# A nanobody against a GIY-YIG domain protein

A tryptophan lies in a helix of the target, a GIY-YIG domain-containing protein from unclassified Candidatus Saccharibacteria. Together with hydrophobic strand residues and polar helix and loop residues, it formed the site for a designed nanobody.

Target sequence: MSLKAYFTSDQFYDMDGPHTSVEPLLKKSGVYLITTRHQDNTHKVIDVGESHNVHERVSSHDRSQEWQKHIADTLYVSTLYCNEQTRMIIEQQLRMFHKPPVGVR

Starting nanobody: QVQLQESGGGLVQAGGSLRLSCAASRSIFRRYDMNWYRQPPGMQRELVATINILSGADYADSVKGRFTISRDRARNTVYLQMNSLKPEDTGVYYCNADGYTRSGRRNGEYWGQGTQVTVSS

Predicted structure:
């Protein structure tokens, strides 16, 4: 399954997901997208992050209560695995485009 | 209406295993982190394990490696698998759902009625 995460009006990354569990997530370097699905079946971006170990990062509870505040149906996670330099660039591109309500930087 | 229902408690010998279940309403299960607490005899209630909406789990140091929390999305149920049980694990185990409104207050906090776990030496 894939989710298109736009970072301009017509450019996107194909993200692996959306998943309702961390189980399919890999212990690898990458970017993650926390989303919720609205009645029109579109995903709205709640948070964007990056980590050297996406599975461990998303599994931690430190942001879970902030994410809960923005749920429409439930939470989903989508991922894109890439090296350190690339994950920082992609995370910033997605944050600038989506302006997620959690993790303001 | 009961929002959270625990089951699976009982009497077990030290070294044994039990599996606790917490059945939740679909709305709670999909929108809230779920926790297990326990209250040992004569002591304060303490957090044992937590599992977030995406199934990320965390544990109290006293139970790490022995207890496993998990979720079954099809049954809206959270489990606590308790292995290598010790007498100090004796207590009433409570299922809890943690939630926040858009204002950030904890208006959705829910507790089950508890299930007794007794570990004999």
């Amino acid at each position: 399954m894939s989710l298109k995460a736009y970072f301009t009006s017509d450019q996107f990354y194909d993200m692996d997901g959306p998943h309702t569990s961390v189980e399919p997530l890999l212990k690898k370097s990458g970017v993650y997208l926390i989303t919720t699905r609205h009645q029109d079946n579109t995903h709205k971006v709640i948070d964007v992050g990056e980590s050297h170990n996406v599975h461990e990062r998303v599994s931690s509870h430190d942001r879970s209560q902030e994410w809960q505040k923005h749920i429409a149906d439930t939470l989903y996670v989508s991922t894109l695995y890439c090296n350190e330099q690339t994950r920082m660039i992609i995370e910033q591109q997605l944050r600038m485009f989506h302006k997620p309500p959690v993790g303001v930087r | 209406q009961v929002q959270l229902q625990e089951s699976g408690g009982g009497l077990v010998q030290a070294g044994g295993s039990l599996r606790l279940s917490c059945a939740a309403s679909r709305s709670i299960f999909r929108r809230y982190d779920m926790n297990w607490y326990r209250q040992p005899p004569g002591m304060q209630r303490e957090l044992v394990a937590t599992i977030n909406i995406l199934s990320g789990a965390d544990y109290a140091d006293s139970v790490k490696g022995r207890f496993t929390i998990s979720r079954d999305r099809a049954r809206n149920t959270v489990y606590l698998q308790m292995n290598s049980l010790k007498p100090e694990d004796t207590g009433v185990y409570y299922c809890n759902a943690d939630g926040y409104t858009r204002s950030g207050r904890r208006n959705g906090e829910y507790w089950g009625q508890g299930t007794q776990v007794t570990v004999s030496s």

All structures, and every rise or fall in binding, came from computation without experimental confirmation. Numbering runs sequentially along each chain rather than by an antibody scheme. Each variant was made from, and compared with, the current lead, initially the starting nanobody.

## Variant 1

The first variant combined p.Asp33Pro, p.Ile51Tyr, p.Leu54Pro and p.Asp98Tyr. In CDR1, Asp33 had hydrogen-bonded to target Ser64 and Gln68. In CDR2, Ile51 had no steady partner, while Leu54 nestled against target Thr20, Trp67, Leu75, Tyr76 and Val77 and shared a backbone hydrogen bond with Val22. CDR3's Asp98 had grazed target Gln65 and Gln68.

Predicted affinity was lower, and no reliable pose emerged. Proline, lacking a backbone NH, may have disrupted the Val22 pairing, but no mutation could be blamed individually.

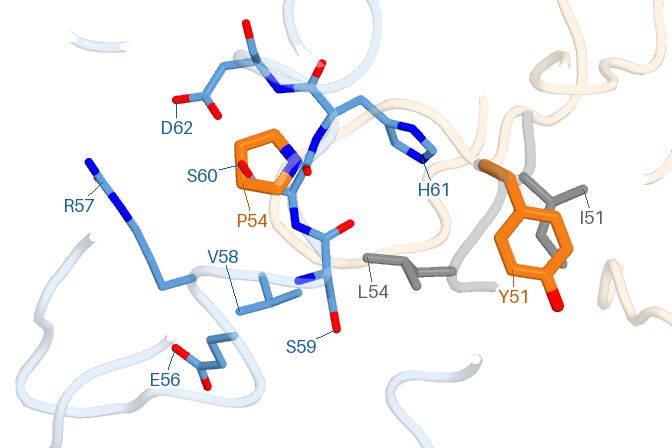
The p.Leu54Pro and p.Ile51Tyr mutations are overlaid on the earlier pose, with old side chains gray, new ones orange and target Glu56 through Asp62 blue. Here and below, any dashes link polar atoms that lie close in one sampled model; a bond that most other predictions lack is treated as absent in the text.

## Variant 2

The mutation p.Asp33Asn neutralized the CDR1 side chain that had bonded to target Ser64 and Gln68. The modelled interaction got stronger, and this became the current lead.

Asn33 only brushed target Ser64 and Gln65. Binder Arg31 gained a backbone hydrogen bond to Gln68 while losing its bond to Ile71, and binder Asn52 settled against Ser64. A neutral amide was perhaps less costly to bury against these uncharged helix residues.

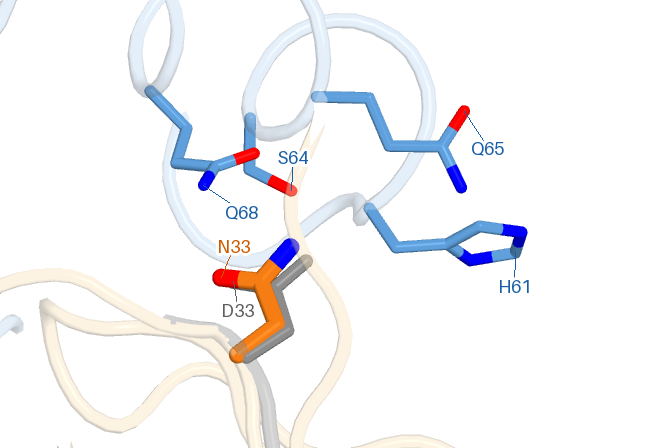
The p.Asp33Asn mutation is shown with target His61, Ser64, Gln65 and Gln68.

## Variant 3

In CDR3, p.Tyr100Phe removed the hydroxyl from a ring resting on target Gln65 and Lys69. Predicted affinity was essentially unchanged, and the current lead was kept. Phenylalanine made the same contacts, suggesting that the hydroxyl contributed little.

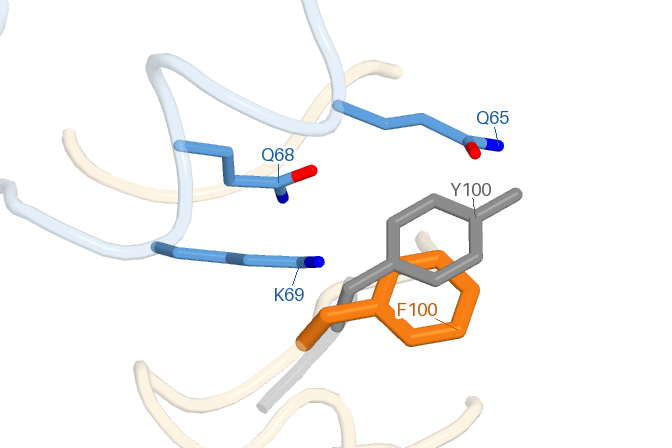
Target Gln65, Gln68 and Lys69 appear beside p.Tyr100Phe.

## Variant 4

With p.Leu54Tyr, an aromatic ring replaced the CDR2 leucine in the target's hydrophobic patch around Trp67 and Leu75. By the model, the variant was far less likely to bind. It could not be placed with confidence, possibly because the larger, polar-tipped side chain fitted the patch poorly.

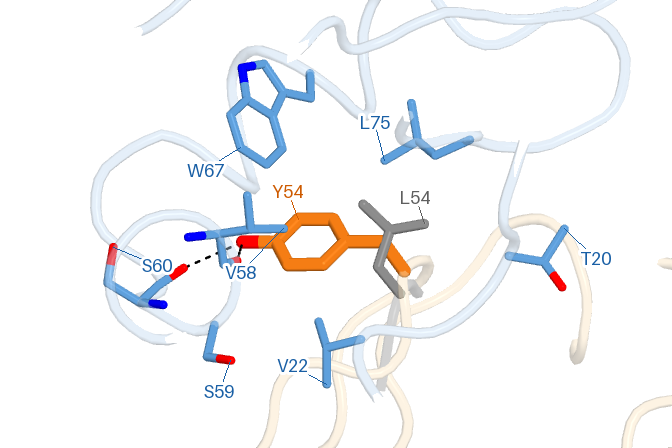
The p.Leu54Tyr mutation is drawn with target residues including Thr20, Val22, Trp67 and Leu75.

## Variant 5

The same leucine, lying against target Trp67 and the Tyr76–Val77 strand, was exchanged for its isomer by p.Leu54Ile. The modelled interaction got weaker, and the pose was uncertain. Since size and hydrophobicity were preserved, moving the branch toward the backbone probably spoiled the fit.

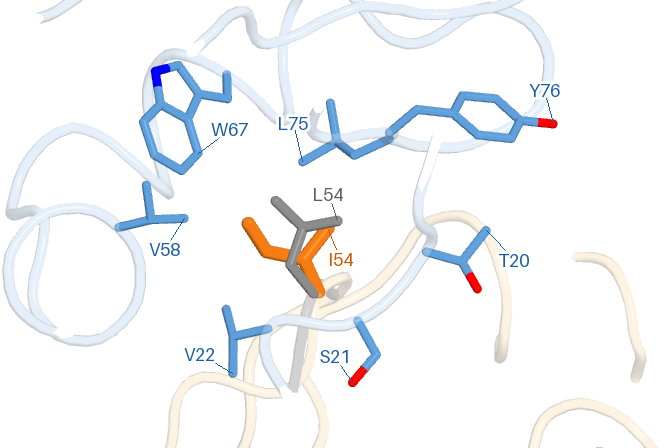
Target residues around p.Leu54Ile include Val22, Trp67, Leu75 and Tyr76.

## Variant 6

The mutations p.Arg30Leu and p.Arg31Gln removed adjacent CDR1 charges. In the current lead, Arg30 had formed a salt bridge with target Asp73 and held Thr74 through packing and a backbone hydrogen bond. Arg31 had leaned on target Ile71 and bonded to Gln68 and the Ala72 backbone.

Predicted affinity was higher, and both mutations were carried forward. Leu30 lost the salt bridge but kept the Thr74 contacts. Gln31 retained its predecessor's partners and added a hydrogen bond to the Asp73 backbone, while binder Leu54 picked up target Ser21. Glutamine's amide may have matched this loop's backbone better, although neither mutation was tested alone.

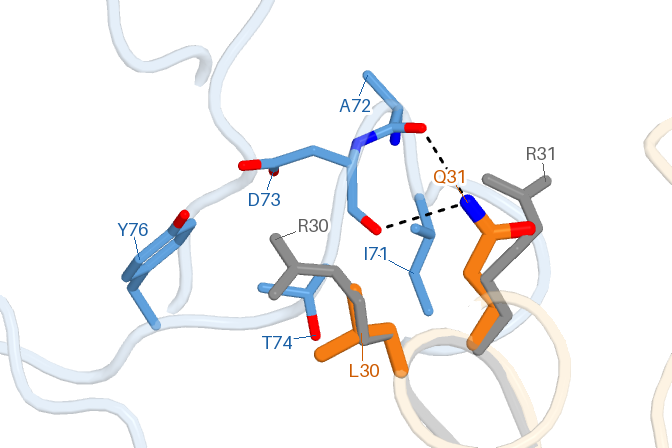
The p.Arg31Gln and p.Arg30Leu mutations appear with target Ile71 through Thr74 and Tyr76.

## Variant 7

The mutation p.Leu54Met put an unbranched chain where CDR2's leucine had touched target Thr20, Ser21 and the Trp67 patch. The modelled interaction got much weaker, with no dependable pose. Flexible methionine presumably could not reproduce leucine's compact packing.

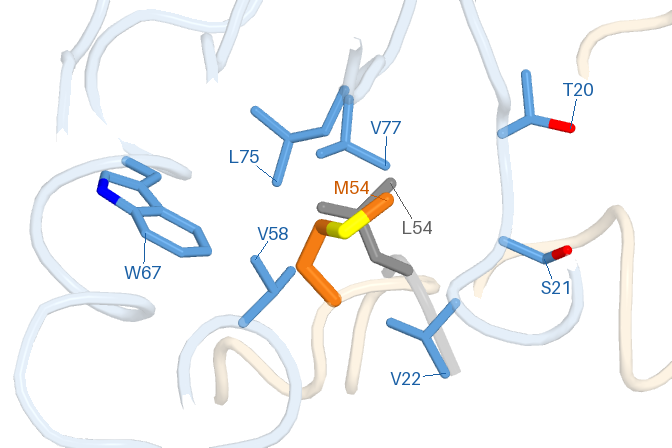
The p.Leu54Met mutation is shown near target Thr20, Trp67, Leu75 and Val77.

## Variant 8

Next door in CDR2, p.Ser55Lys replaced a residue in faint contact with target Ser21 and Val22. Predicted affinity was far lower, and the binding arrangement was unresolved. Serine's sparse contacts did not explain this, though a long, charged neighbour might have unseated binder Leu54.

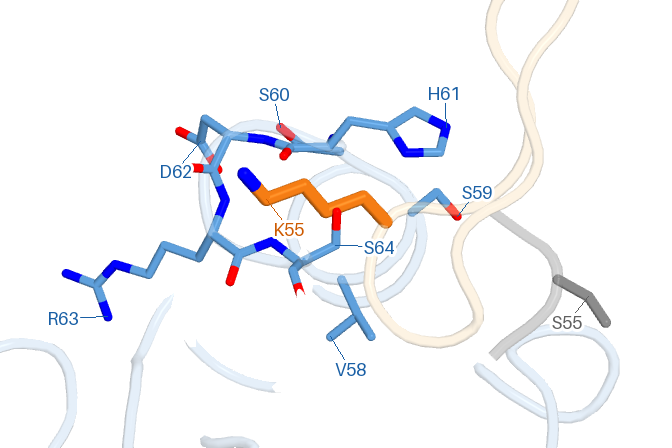
The p.Ser55Lys variant is superimposed on the earlier pose, with target Val58 through Ser64.

## Variant 9

The mutation p.Leu54Val shortened the CDR2 side chain that had reached target Trp67, Tyr76 and Val77. The model judged binding much less likely.

The pose shifted. Valine kept the backbone bond to target Val22 but packed only against Thr20 and Leu75, and binder Asn52 lost Ser64. Valine was apparently too short to cover the patch.

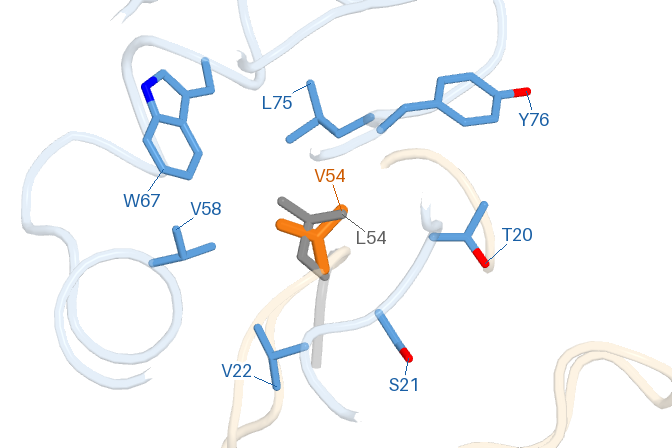
Target residues drawn with p.Leu54Val include Thr20, Val22, Trp67 and Leu75.

## Variant 10

In CDR2, p.Asn52Thr altered a residue lying against target Ser64. The modelled interaction got stronger, making this the current lead. Threonine kept that contact and also met target His61, plausibly because its compact, branched shape offered the ring a better packing surface.

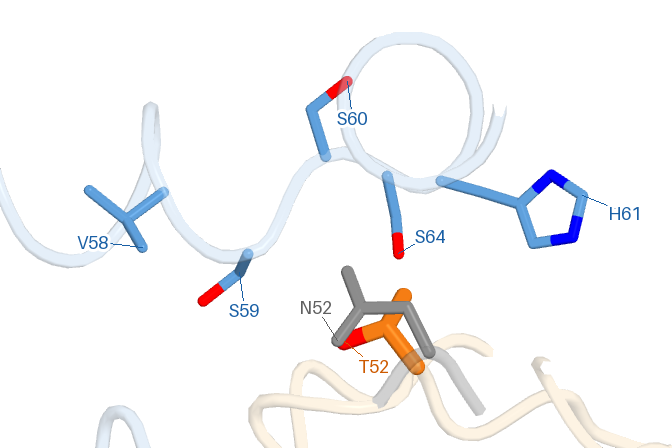
The p.Asn52Thr mutation appears beside target Val58 through His61 and Ser64.

## Variant 11

This variant paired p.Tyr32Leu in CDR1 with p.Tyr100Ala in CDR3. Tyr32 had skimmed target Gln68, whereas Tyr100 had rested on Gln65 and Lys69.

Predicted affinity was much lower, and no trustworthy pose was found. Losing the ring at position 100 probably removed useful packing, but Tyr32 may also have supported its own loop.

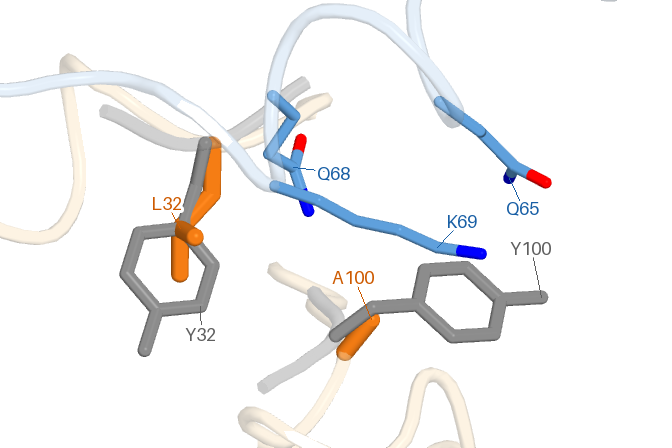
The p.Tyr100Ala and p.Tyr32Leu mutations are shown with target Gln65, Gln68 and Lys69.

## Variant 12

The CDR2 mutations p.Thr50Leu and p.Thr52Tyr joined p.Gly99Met and p.Gly104Leu in CDR3. Thr52 had packed against target His61 and Ser64, while Thr50, Gly99 and Gly104 had lightly touched His61, Gln68 and Lys69, respectively.

The modelled interaction got far weaker, leaving the pose in doubt. Every replacement added bulk, so crowding or a distorted CDR3 was plausible, with no single cause identifiable.

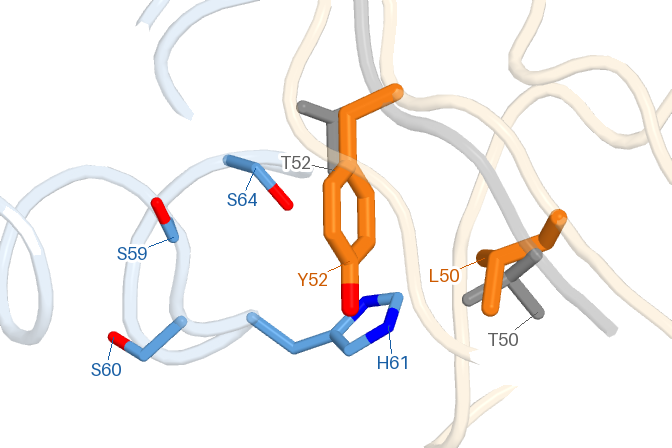
Target Ser59, Ser60, His61 and Ser64 accompany p.Thr52Tyr and p.Thr50Leu.

## Variant 13

Here p.Asn33Glu in CDR1 came with p.Leu54Phe in CDR2. Asn33 by now lay against target His61 and hydrogen-bonded to Ser64, while Leu54 occupied the Trp67 patch.

By the model, this variant was far less likely to bind. Phe54 nevertheless kept leucine's contacts and added target Ile34 and Val58. Glu33 bonded to His61 instead of Ser64, binder Thr50 met His61, and binder Gln31 lost its backbone bond to Gln68. Strain from the ring or the restored charge at position 33 may have outweighed the extra packing.

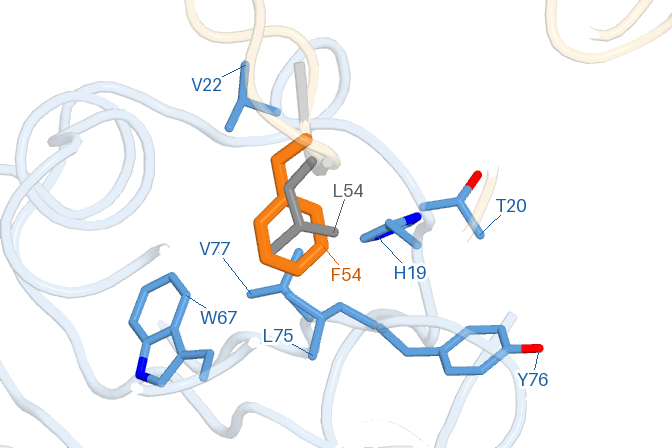
The p.Leu54Phe mutation is drawn near target Thr20, Trp67 and Leu75 through Val77.

## Variant 14

CDR3 received p.Asp98Glu, p.Tyr100Phe, p.Thr101Ser and p.Asn107Asp. Asp98 had made a backbone hydrogen bond to target Gln68, Tyr100 had covered Gln65 and Lys69, Thr101 had grazed Lys69, and Asn107 had no lasting contact.

Predicted affinity was higher, and this became the current lead. Glu98 hydrogen-bonded to and packed against target His61, and Phe100 lay on Gln68 and Lys69. Ser101 still only grazed Lys69, and Asp107 found no steady partner. Glutamate's longer reach was a plausible explanation, since p.Tyr100Phe had earlier been neutral, but its effect was not isolated.

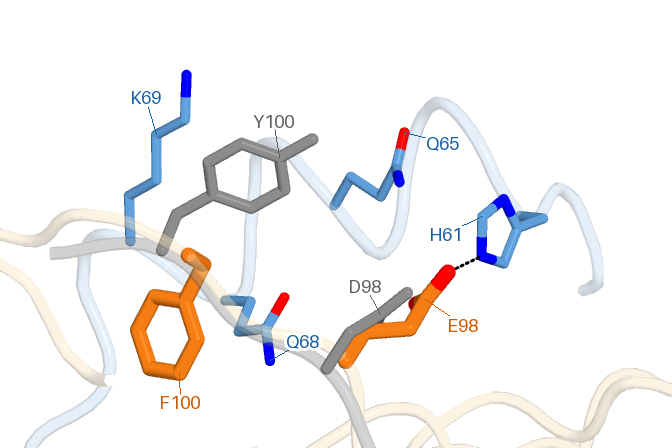
The p.Tyr100Phe and p.Asp98Glu mutations appear with target His61, Gln65, Gln68 and Lys69.

## Variant 15

In CDR1, p.Gln31Phe replaced the amide bonded to the backbone of target Ala72 and Asp73. The modelled interaction got much weaker.

Phe31 kept the backbone bond to target Gln68 and packed against Ile71 and Asp73, but the side-chain hydrogen bonds vanished. Binder Leu30 also lost Thr74, and binder Thr52 lost His61. The ring seemingly left polar groups unsatisfied and displaced its neighbours.

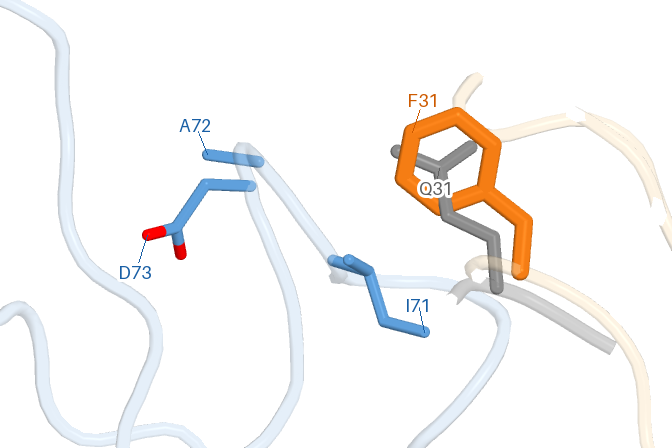
Target Ile71, Ala72 and Asp73 are shown beside p.Gln31Phe.

## Variant 16

The mutation p.Leu54Arg introduced a charge where CDR2's leucine had met target Trp67, Leu75 and Val77. Predicted affinity was far lower, and the model settled on no convincing pose. A long, charged side chain was probably costly to bury in this hydrophobic patch.

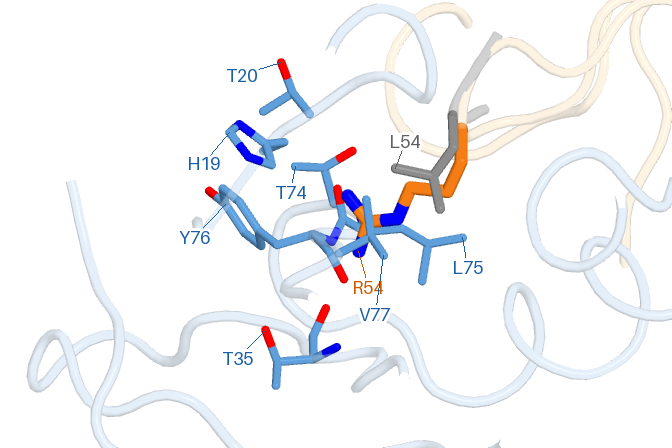
The p.Leu54Arg variant is overlaid on the earlier pose, near target His19, Thr20 and Thr74 through Val77.

## The final design and what the target wants

Variant 14 was the best overall, with a confidently modelled interface and far higher predicted affinity than the start. It carried p.Arg30Leu, p.Arg31Gln, p.Asp33Asn, p.Asn52Thr, p.Asp98Glu, p.Tyr100Phe, p.Thr101Ser and p.Asn107Asp.

Final sequence: QVQLQESGGGLVQAGGSLRLSCAASRSIFLQYNMNWYRQPPGMQRELVATITILSGADYADSVKGRFTISRDRARNTVYLQMNSLKPEDTGVYYCNAEGFSRSGRRDGEYWGQGTQVTVSS

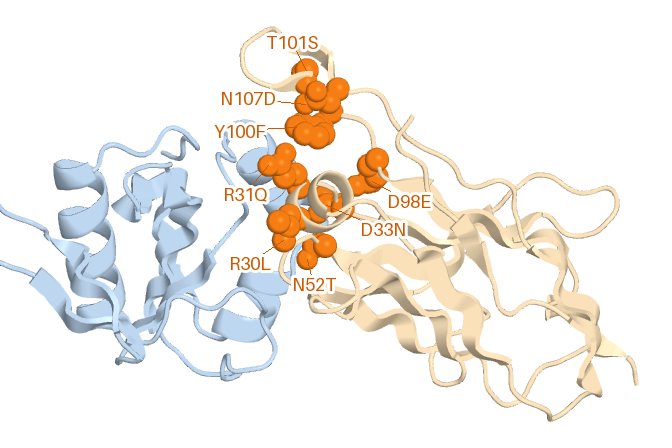
The final complex shows the target in pale blue and the binder in pale orange, with side chains changed from the start as orange spheres.

The predictions favored leucine at binder position 54, seated against target Trp67 and Leu75 through Val77, with its backbone paired to Val22. Binder Ile53 packed alongside on Gln68 and Leu75, and framework Arg73 on Thr20. At the target's Ile71–Thr74 loop, they favored a hydrogen-bonding glutamine at 31 together with leucine at 30, without needing the Asp73 salt bridge.

Around target His61 and Ser64, the preferred residues were a neutral amide at 33 and a compact threonine at 52, with less direct support for glutamate at 98. Either tyrosine or phenylalanine served at 100, against target Lys69.

The predictions disfavored every replacement tried for Leu54, even close hydrophobic relatives, as well as lysine at 55 and phenylalanine at 31. Combinations that introduced prolines, enlarged small CDR residues or removed the rings at 32 and 100 also fared poorly. Overall, the model appeared to favor matched shape and well-placed hydrogen bonds over sheer extent of contact.